# Shaping a nanobody against a Rhodothermales prolyl isomerase

A phenylalanine on a strand, among other aromatic side chains, marks the site explored here on a peptidyl-prolyl cis-trans isomerase from Rhodothermales. All structures and shifts in binding below are computed by a model that judges predicted interfaces, and none is measured.

Target sequence: MRKSLFLLPLLLLFAACDATDSDVASANSTVTVNYTGTLEDGTVFDQAQGATFNLAQTIPGFRDGVAGMRIGEQRTFVVPPEQGYGAQGVPGTIPPNATLTFEVELVDVL

Starting nanobody: EVQLVESGGGLVQAGGSLRLSCVASGIFSNVYRMAWYRQPPGNERDWVATISGGSINYADSVKGRFTVSRDNAKNTLYLQMNSLEPEDTATYYCWDILLDIWGQGTLVTVSS

Backbone model:
């Protein structure tokens, strides 16, 4: 009787600790984004690459627009003035009662 | 959480100069998109200047006298105020445009 010795290969799997719920931004997530903010006439009022902040501290329209995005997702959303800068605007930059458009890429959820 | 702290206010004679600072602190804080506002005693808060990206805009009342700058390495926004007048007397605030957060303010008093 032949005894067969099977040498099992040791498969070194580096299991990435990747919680799939951490790939989705919530309204209180700290996120890294690329974004462009534009006025209705197409004027860019703000933009950044690799900006990191907590969504709970942002204007409501930005927070709500980014909430639910997955890492790598690109989203365009419209922010009405009541969720942005209202009747006051940001003088020199955002007129009173401005509707804003944001184009956002979610780079990371921290 | 991001916090803003203004400093550099004080009493100055008309025609004098002051430099205000606004230091941003907290994880991932920056001073890329900021505004200066001021509130004269007993009055509404008035816009002074905005810096966002590469653009700087000034209120007409301060144009040519006030200069905004920043030091990103120190997370600090500056307001250089020259040729001060009694009408510039106010509490000065910095404001993060996207985060919608304010500093606590620094008082500037310009005496005649």
């Amino acid at each position: 009787m032949r005894k067969s010795l099977f040498l099992l290969p040791l498969l070194l799997l580096f299991a990435a600790c990747d919680a799939t719920d951490s790939d989705v931004a919530s309204a209180n997530s700290t996120v890294t984004v690329n974004y462009t903010g534009t006025l209705e006439d197409g004027t860019v009022f703000d933009q950044a690459q690799g900006a990191t902040f907590n969504l709970a501290q942002t204007i409501p329209g930005f927070r709500d627009g980014v909430a639910g995005m997955r890492i790598g997702e690109q989203r365009t959303f419209v922010v009405p003035p009541e969720q942005g800068y209202g009747a006051q605007g940001v003088p020199g930059t955002i007129p009173p009662n401005a509707t804003l458009t944001f184009e956002v890429e979610l780079v990371d959820v921290l | 959480e991001v916090q803003l702290v203004e400093s550099g206010g004080g009493l100055v004679q008309a025609g004098g100069s002051l430099r205000l600072s606004c230091v941003a602190s907290g994880i991932f804080s920056n001073v890329y998109r900021m505004a200066w506002y001021r509130q004269p005693p007993g009055n509404e808060r008035d816009w002074v200047a905005t810096i966002s990206g590469g653009s700087i805009n000034y209120a007409d009342s301060v144009k040519g006298r006030f200069t905004v700058s920043r030091d990103n390495a120190k997370n600090t926004l500056y307001l250089q105020m020259n040729s001060l007048e009694p009408e510039d007397t106010a509490t000065y605030y910095c404001w993060d445009i996207l985060l919608d957060i304010w500093g606590q303010g620094t008082l500037v008093t310009v005496s005649s």

Residues are numbered sequentially along each chain, without an antibody numbering scheme. Each design modifies the current lead, initially the starting nanobody, and is compared with it.

## Design 1

Problem: What does Gly54→Phe in the binder's CDR2 do?

Solution: The predicted effect is negative, and the starting nanobody stays. Neither version can be placed reliably on the target, so contacts offer no explanation.

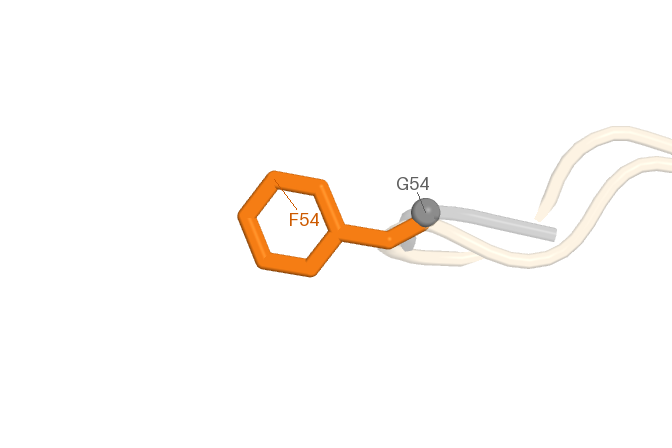
Gly54→Phe, with the old side chain gray and the new orange; target residues, blue in close-ups, are too distant to appear. The close-ups each come from a single predicted structure, whose polar contacts are dashed; the description keeps to bonds found in a majority of the models.

## Design 2

Problem: How does Phe28→Trp/Ser52→Asn, spanning CDR1 and CDR2, fare?

Solution: Predicted binding is essentially unchanged, and neither change is kept. Trp28 grazes target Thr52 and Asn52 hydrogen-bonds to the backbone of target Phe45, without an evident advantage over the uncertainly placed start.

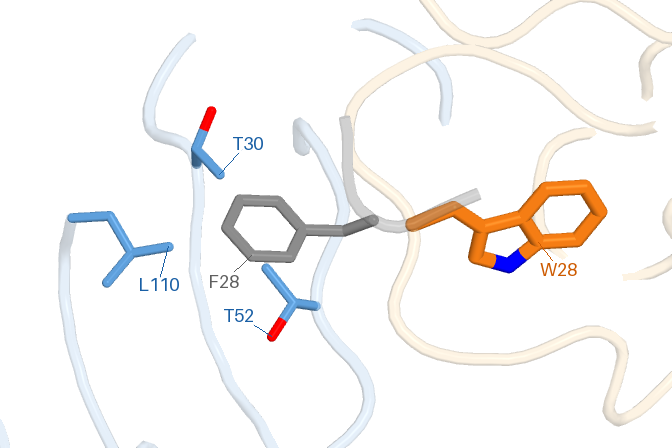
Phe28→Trp beside target Thr30, Thr52 and Leu110.

## Design 3

Problem: What happens with Phe28→Arg in CDR1?

Solution: This is expected to be a stronger binder and becomes the current lead. The nanobody now has a defined placement, though Arg28 makes no consistent target contact. A charged side chain may suit an exposed position better than a phenyl ring, but contacts leave the gain unexplained.

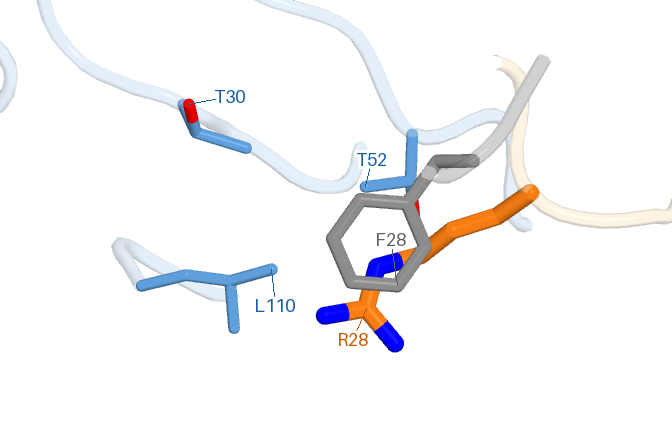
Phe28→Arg near target Thr30, Thr52 and Leu110.

## Design 4

Problem: What follows from Leu98→Arg in CDR3?

Solution: The predicted effect is strongly negative. Leu98 nestles among target Tyr35, Phe53, Thr58, Ile59, Phe62 and Phe102, with a backbone hydrogen bond to Ile59. With arginine, no reliable placement remains, probably because this largely nonpolar pocket cannot accommodate a long, charged side chain.

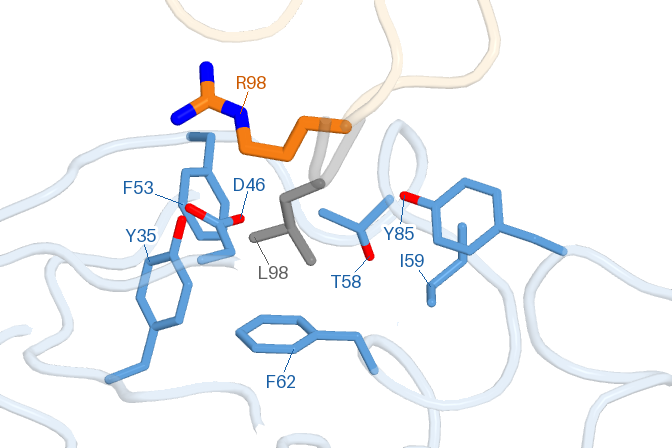
Leu98→Arg among target Tyr35, Phe53, Ile59 and Phe62.

## Design 5

Problem: How does reversing a CDR1 charge with Arg28→Asp play out?

Solution: A weaker binder is expected, so arginine stays. Although Arg28 has no consistent contact to lose, placement becomes uncertain with aspartate. Simply carrying a charge here appears insufficient; its sign or reach may matter.

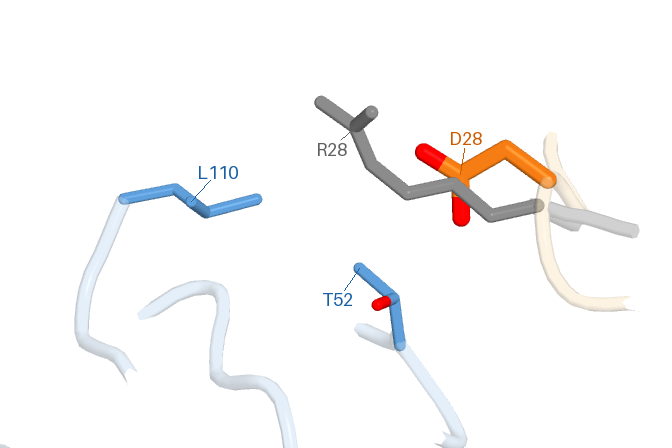
Arg28→Asp laid onto the earlier pose, near target Thr52 and Leu110.

## Design 6

Problem: What comes of Val31→Asp/Gly53→Pro in CDR1 and CDR2?

Solution: The predicted effect is strongly positive, and both changes join Arg28 in the current lead. Neither old residue engages the target consistently, while Asp31 brushes target Ala48 and Gln49, and Pro53 brushes target Gln47.

More happens nearby: binder Arg28 now rests against target Phe53, Ser29 pairs backbone to backbone with target Thr52, and Arg33 hydrogen-bonds to the backbone of target Phe45. Rigid proline and polar aspartate may help position the loops, though their contributions cannot be separated.

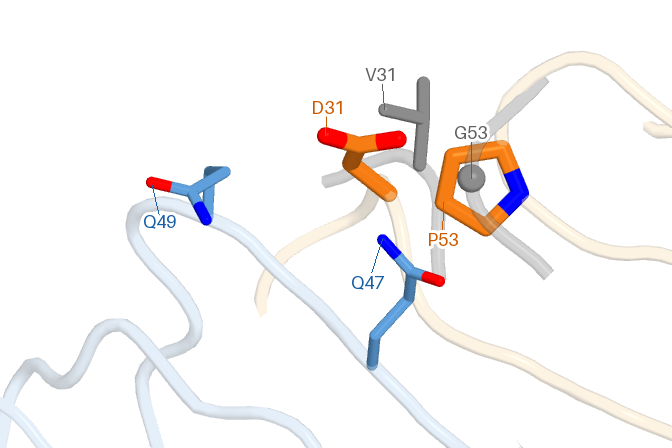
Val31→Asp/Gly53→Pro beside target Gln47 and Gln49.

## Design 7

Problem: What does Arg28→Asp/Tyr32→Phe do in CDR1?

Solution: It is expected to give a much weaker binder. Position 28 trades packing against target Phe53 for a hydrogen bond to Thr52, and position 32 shifts its glancing contact from target Ala48 to Asp46 and Gln47. Binder Ser29 loses its bonding to the target backbone, suggesting a displaced loop.

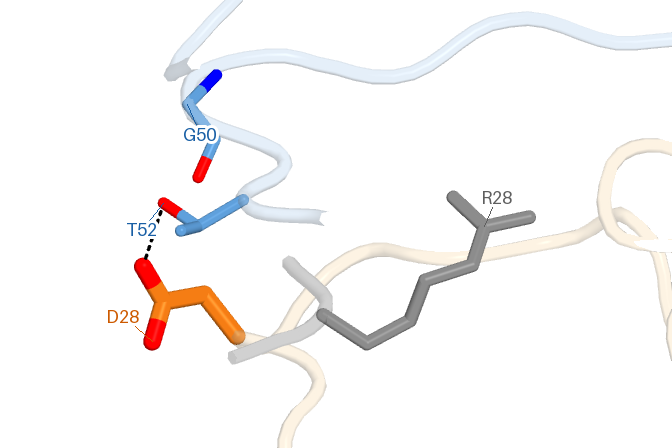
Arg28→Asp near target Gly50 and Thr52, with the old binder laid onto the new pose.

## Design 8

Problem: How does Ile97→Leu/Leu99→Gly in CDR3 compare?

Solution: Its predicted effect is sharply negative. Leu97 keeps the backbone hydrogen bond to target Tyr85 but leaves target Phe45 and Asp46 to lean on Tyr85 and Val90. Gly99 hardly reaches target Phe53, Gln57 and Thr58, which leucine covers. Either loss of packing could be responsible.

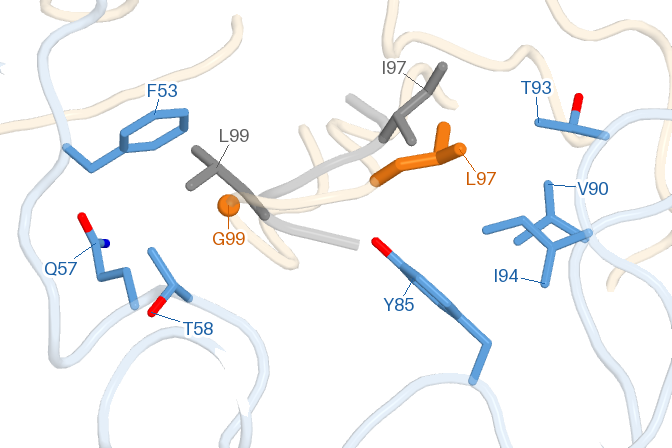
Ile97→Leu/Leu99→Gly with target Phe53, Gln57, Thr58, Tyr85 and Val90.

## Design 9

Problem: What about Tyr32→Phe alone?

Solution: A much weaker binder is predicted. Tyr32 only skims target Ala48, and Phe32 has no lasting contact. Yet binder Arg28 leaves target Phe53, and Ser29 loses its hydrogen bonds to target Thr52. The hydroxyl may therefore support CDR1's arrangement indirectly.

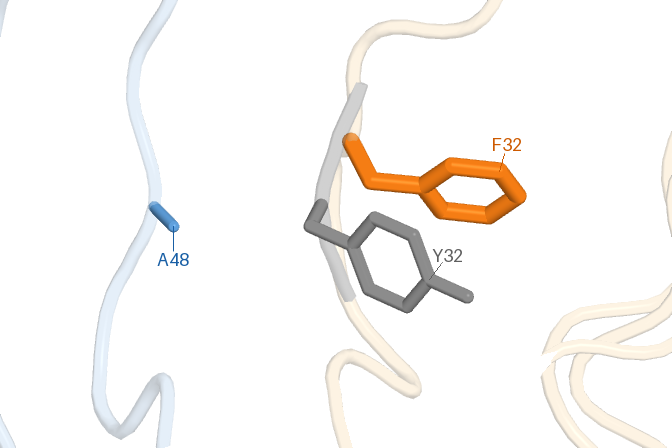
Tyr32→Phe beside target Ala48.

## Design 10

Problem: What results from the pairing Tyr32→Phe/Ile97→Leu?

Solution: The predicted effect is strongly negative. Leu97 gives up target Asp46 while adding packing against Tyr85, Val90 and Ile94, and Phe32 grazes target Asp46 and Gln47. The same CDR1 contacts disappear as with Tyr32→Phe alone, so the leucine's own effect remains unclear.

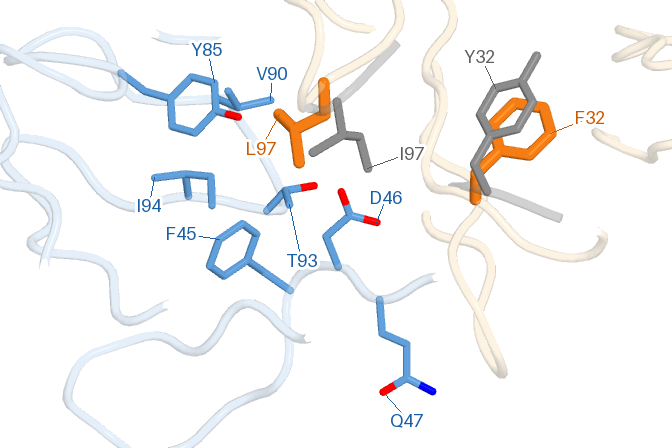
Tyr32→Phe/Ile97→Leu with target Phe45, Asp46, Tyr85, Val90 and Ile94.

## Design 11

Problem: How does Arg28→Asp alone behave with Asp31 and Pro53 in place?

Solution: The design is expected to be a far weaker binder. Aspartate touches and hydrogen-bonds to target Thr52 instead of reaching Phe53, and binder Ser29 loses its bonds to that threonine. The short acid seems to favor a different seating of the loop.

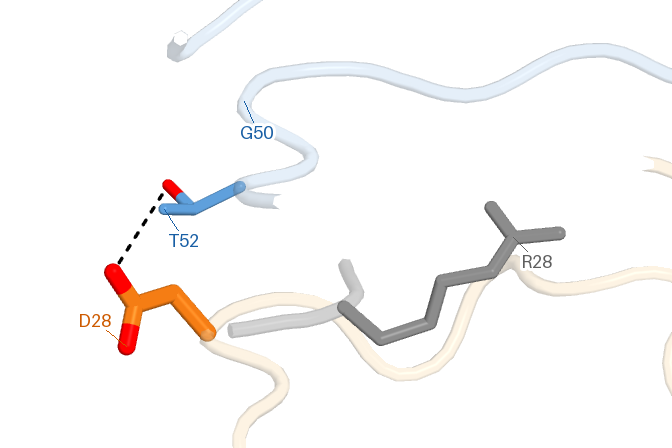
Arg28→Asp by target Gly50 and Thr52, with the old binder superimposed on the new pose.

## Design 12

Problem: What does Leu99→Gly do by itself?

Solution: The predicted effect is large and negative. Packing against target Phe53, Gln57 and Thr58 dwindles to a faint touch, and binder Val2, Arg28 and Ser29 also lose contacts. Glycine probably both uncovers this surface and loosens CDR3.

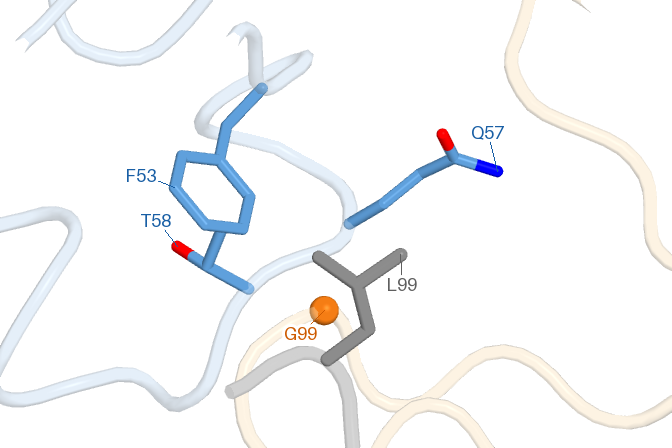
Leu99→Gly facing target Phe53, Gln57 and Thr58.

## Design 13

Problem: Where does Tyr32→Met/Asp100→Thr, in CDR1 and CDR3, take the design?

Solution: It is expected to be a weaker binder. Met32 reaches target Phe53, which binder Arg28 vacates, and position 100 moves from target Tyr85 to Ile59. The new packing apparently fails to offset the losses, which include Ser29's bonds to target Thr52.

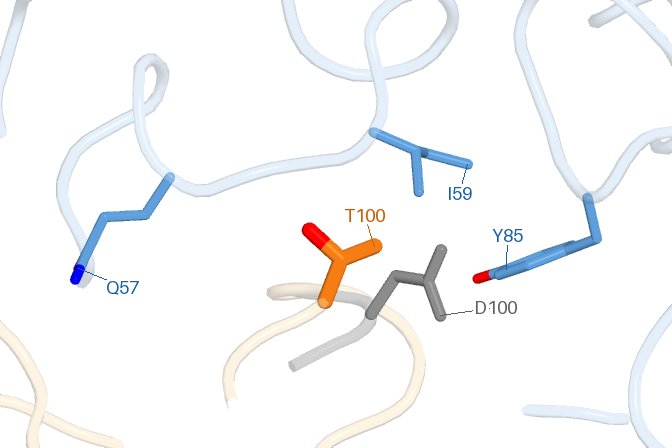
Asp100→Thr among target Gln57, Ile59 and Tyr85.

## Design 14

Problem: What is the effect of Arg33→Asn/Gly54→Phe in CDR1 and CDR2?

Solution: It is predicted to be strongly negative. The shorter Asn33 still hydrogen-bonds to the backbone of target Phe45 but lacks arginine's bond to target Val44 and its packing against Phe45. Phe54 adds contact with target Val44, Asp46 and Gln47. Neither change can be blamed individually here.

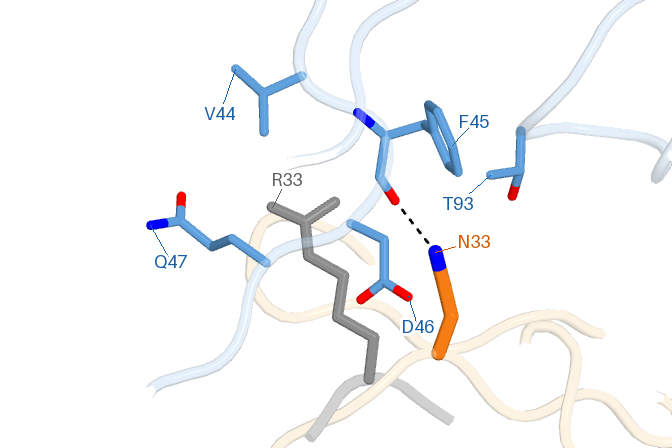
Arg33→Asn beside target Val44, Phe45 and Asp46.

## Design 15

Problem: How does Gly54→Phe alone fare on the current lead?

Solution: A much weaker binder is expected. The ring meets target Val44 and Gln47 where glycine has no regular partner, but the nanobody shifts, breaking the contacts of Arg28 and Ser29 with target Phe53 and Thr52. Glycine's small size or backbone freedom may matter, consistent with design 1.

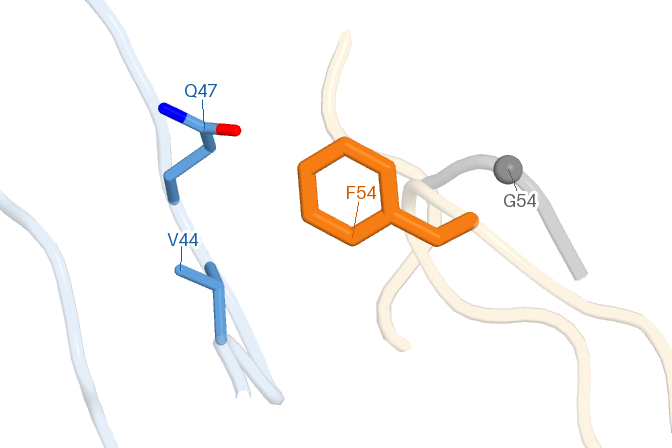
Gly54→Phe near target Val44 and Gln47, with the old binder laid onto the new pose.

## Design 16

Problem: What happens with Ser29→Ala/Leu98→Ile in CDR1 and CDR3?

Solution: The predicted effect is heavily negative. Ala29 rests on target Ala51 in place of serine's hydrogen bonding to Thr52. Ile98 stays in the aromatic pocket but loses target Thr58. The missing hydroxyl, the altered branching or both could account for the drop.

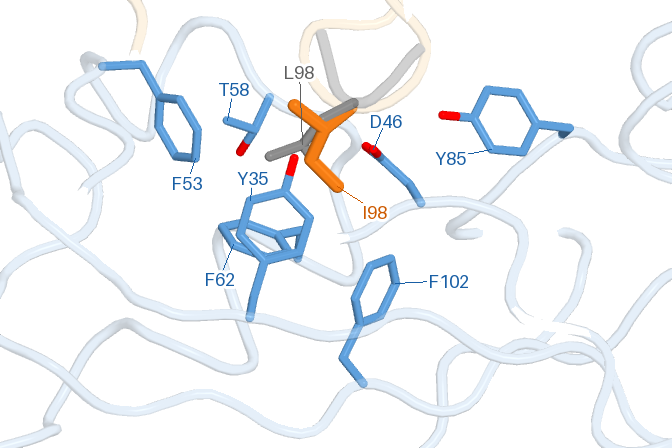
Leu98→Ile among target Tyr35, Phe53, Thr58, Phe62 and Phe102.

## Design 17

Problem: What does an aromatic ring in CDR3, through Leu99→Phe, bring?

Solution: The model expects a weaker binder. Phe99 covers target Phe53, Gln57 and Thr58 as leucine does, but binder Arg28 loses Phe53 and Ser29 loses some bonding to target Thr52. The larger ring may crowd CDR1.

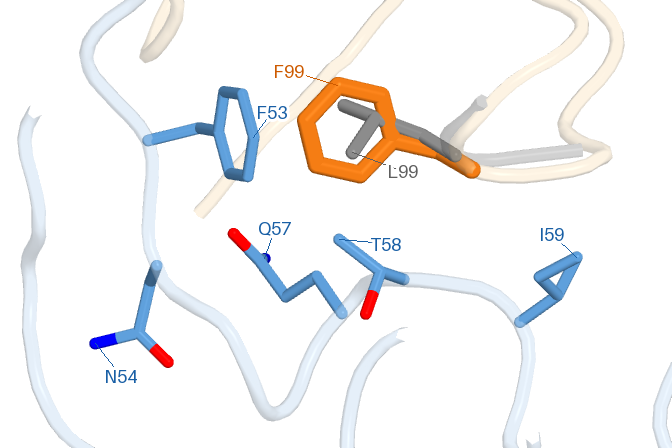
Leu99→Phe against target Phe53, Gln57 and Thr58.

## Design 18

Problem: How does Leu99→Phe/Asp100→Lys turn out?

Solution: Its predicted effect is strongly negative. Phe99 keeps leucine's partners, while position 100 leaves target Tyr85 for a backbone hydrogen bond with Gln57. Binder Arg28 slips off target Phe53 and replaces Ser29 in pairing with target Thr52. Compared with design 17, lysine appears to add a further cost.

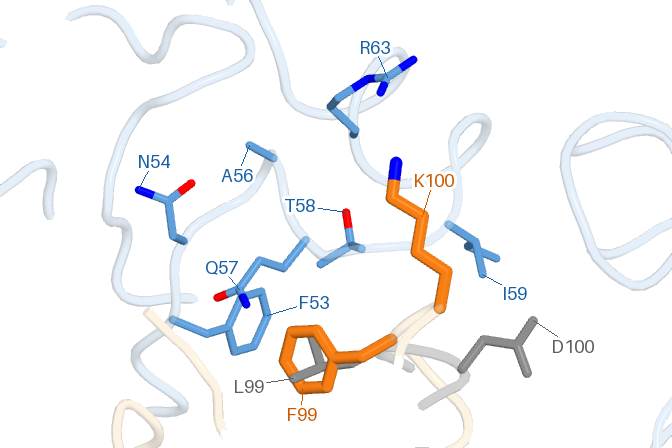
Leu99→Phe/Asp100→Lys near target Phe53, Gln57, Thr58 and Arg63.

## Design 19

Problem: What follows when Asp31→Ile/Asp100→Asn removes negative charges from CDR1 and CDR3?

Solution: This is expected to be a weaker binder. Ile31 lacks aspartate's light touch on target Ala48 and Gln49, and Asn100 leaves target Tyr85 to skim Gln57 and Ile59. Binder Arg28 and Ser29 lose contacts too, so either aspartate may help position the loops.

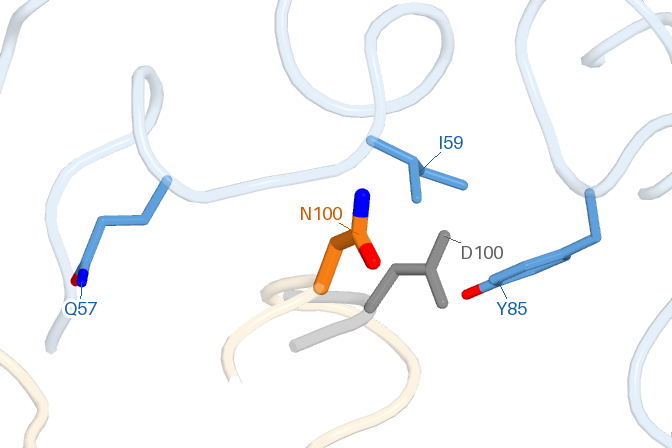
Asp100→Asn with target Gln57, Ile59 and Tyr85.

## What the target asks of a binder

The best overall is design 6, carrying Phe28→Arg/Val31→Asp/Gly53→Pro. It is expected to be a much stronger binder than the start, with moderate confidence in its modelled interface.

Final sequence: EVQLVESGGGLVQAGGSLRLSCVASGIRSNDYRMAWYRQPPGNERDWVATISPGSINYADSVKGRFTVSRDNAKNTLYLQMNSLEPEDTATYYCWDILLDIWGQGTLVTVSS

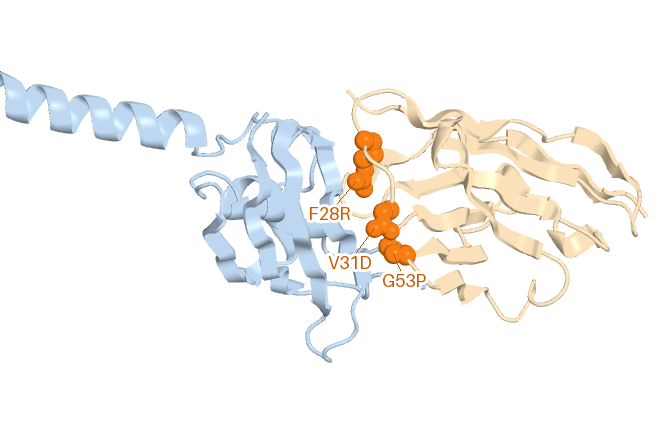
The final complex, target pale blue and binder pale orange, with the side chains of Phe28→Arg/Val31→Asp/Gly53→Pro as orange spheres.

The predictions favor an aliphatic CDR3 core: Leu98 in the target's aromatic pocket, Ile97 against target Phe45 and Asp46, and Leu99 across target Phe53, Gln57 and Thr58. Beside it, Asp100 meets target Tyr85, while binder Tyr37, Trp95 and Trp102 lay aromatic surfaces against the target loop around Val90, though these aromatic positions are never varied.

In CDR1, they favor a long, positive Arg28, with Ser29 hydrogen-bonded to the target backbone at Thr52 and Arg33 reaching it at Val44 and Phe45. Residues with little direct contact matter too: the model prefers Tyr32 with its hydroxyl, a small Gly54, and Asp31 together with Pro53.

The predictions argue against arginine at binder position 98, aspartate at 28, phenylalanine at 32 or 54, and either glycine or a bulky ring at 99. New contacts elsewhere repeatedly fail to improve predicted binding when CDR1 loses its hold on target Thr52 and Phe53.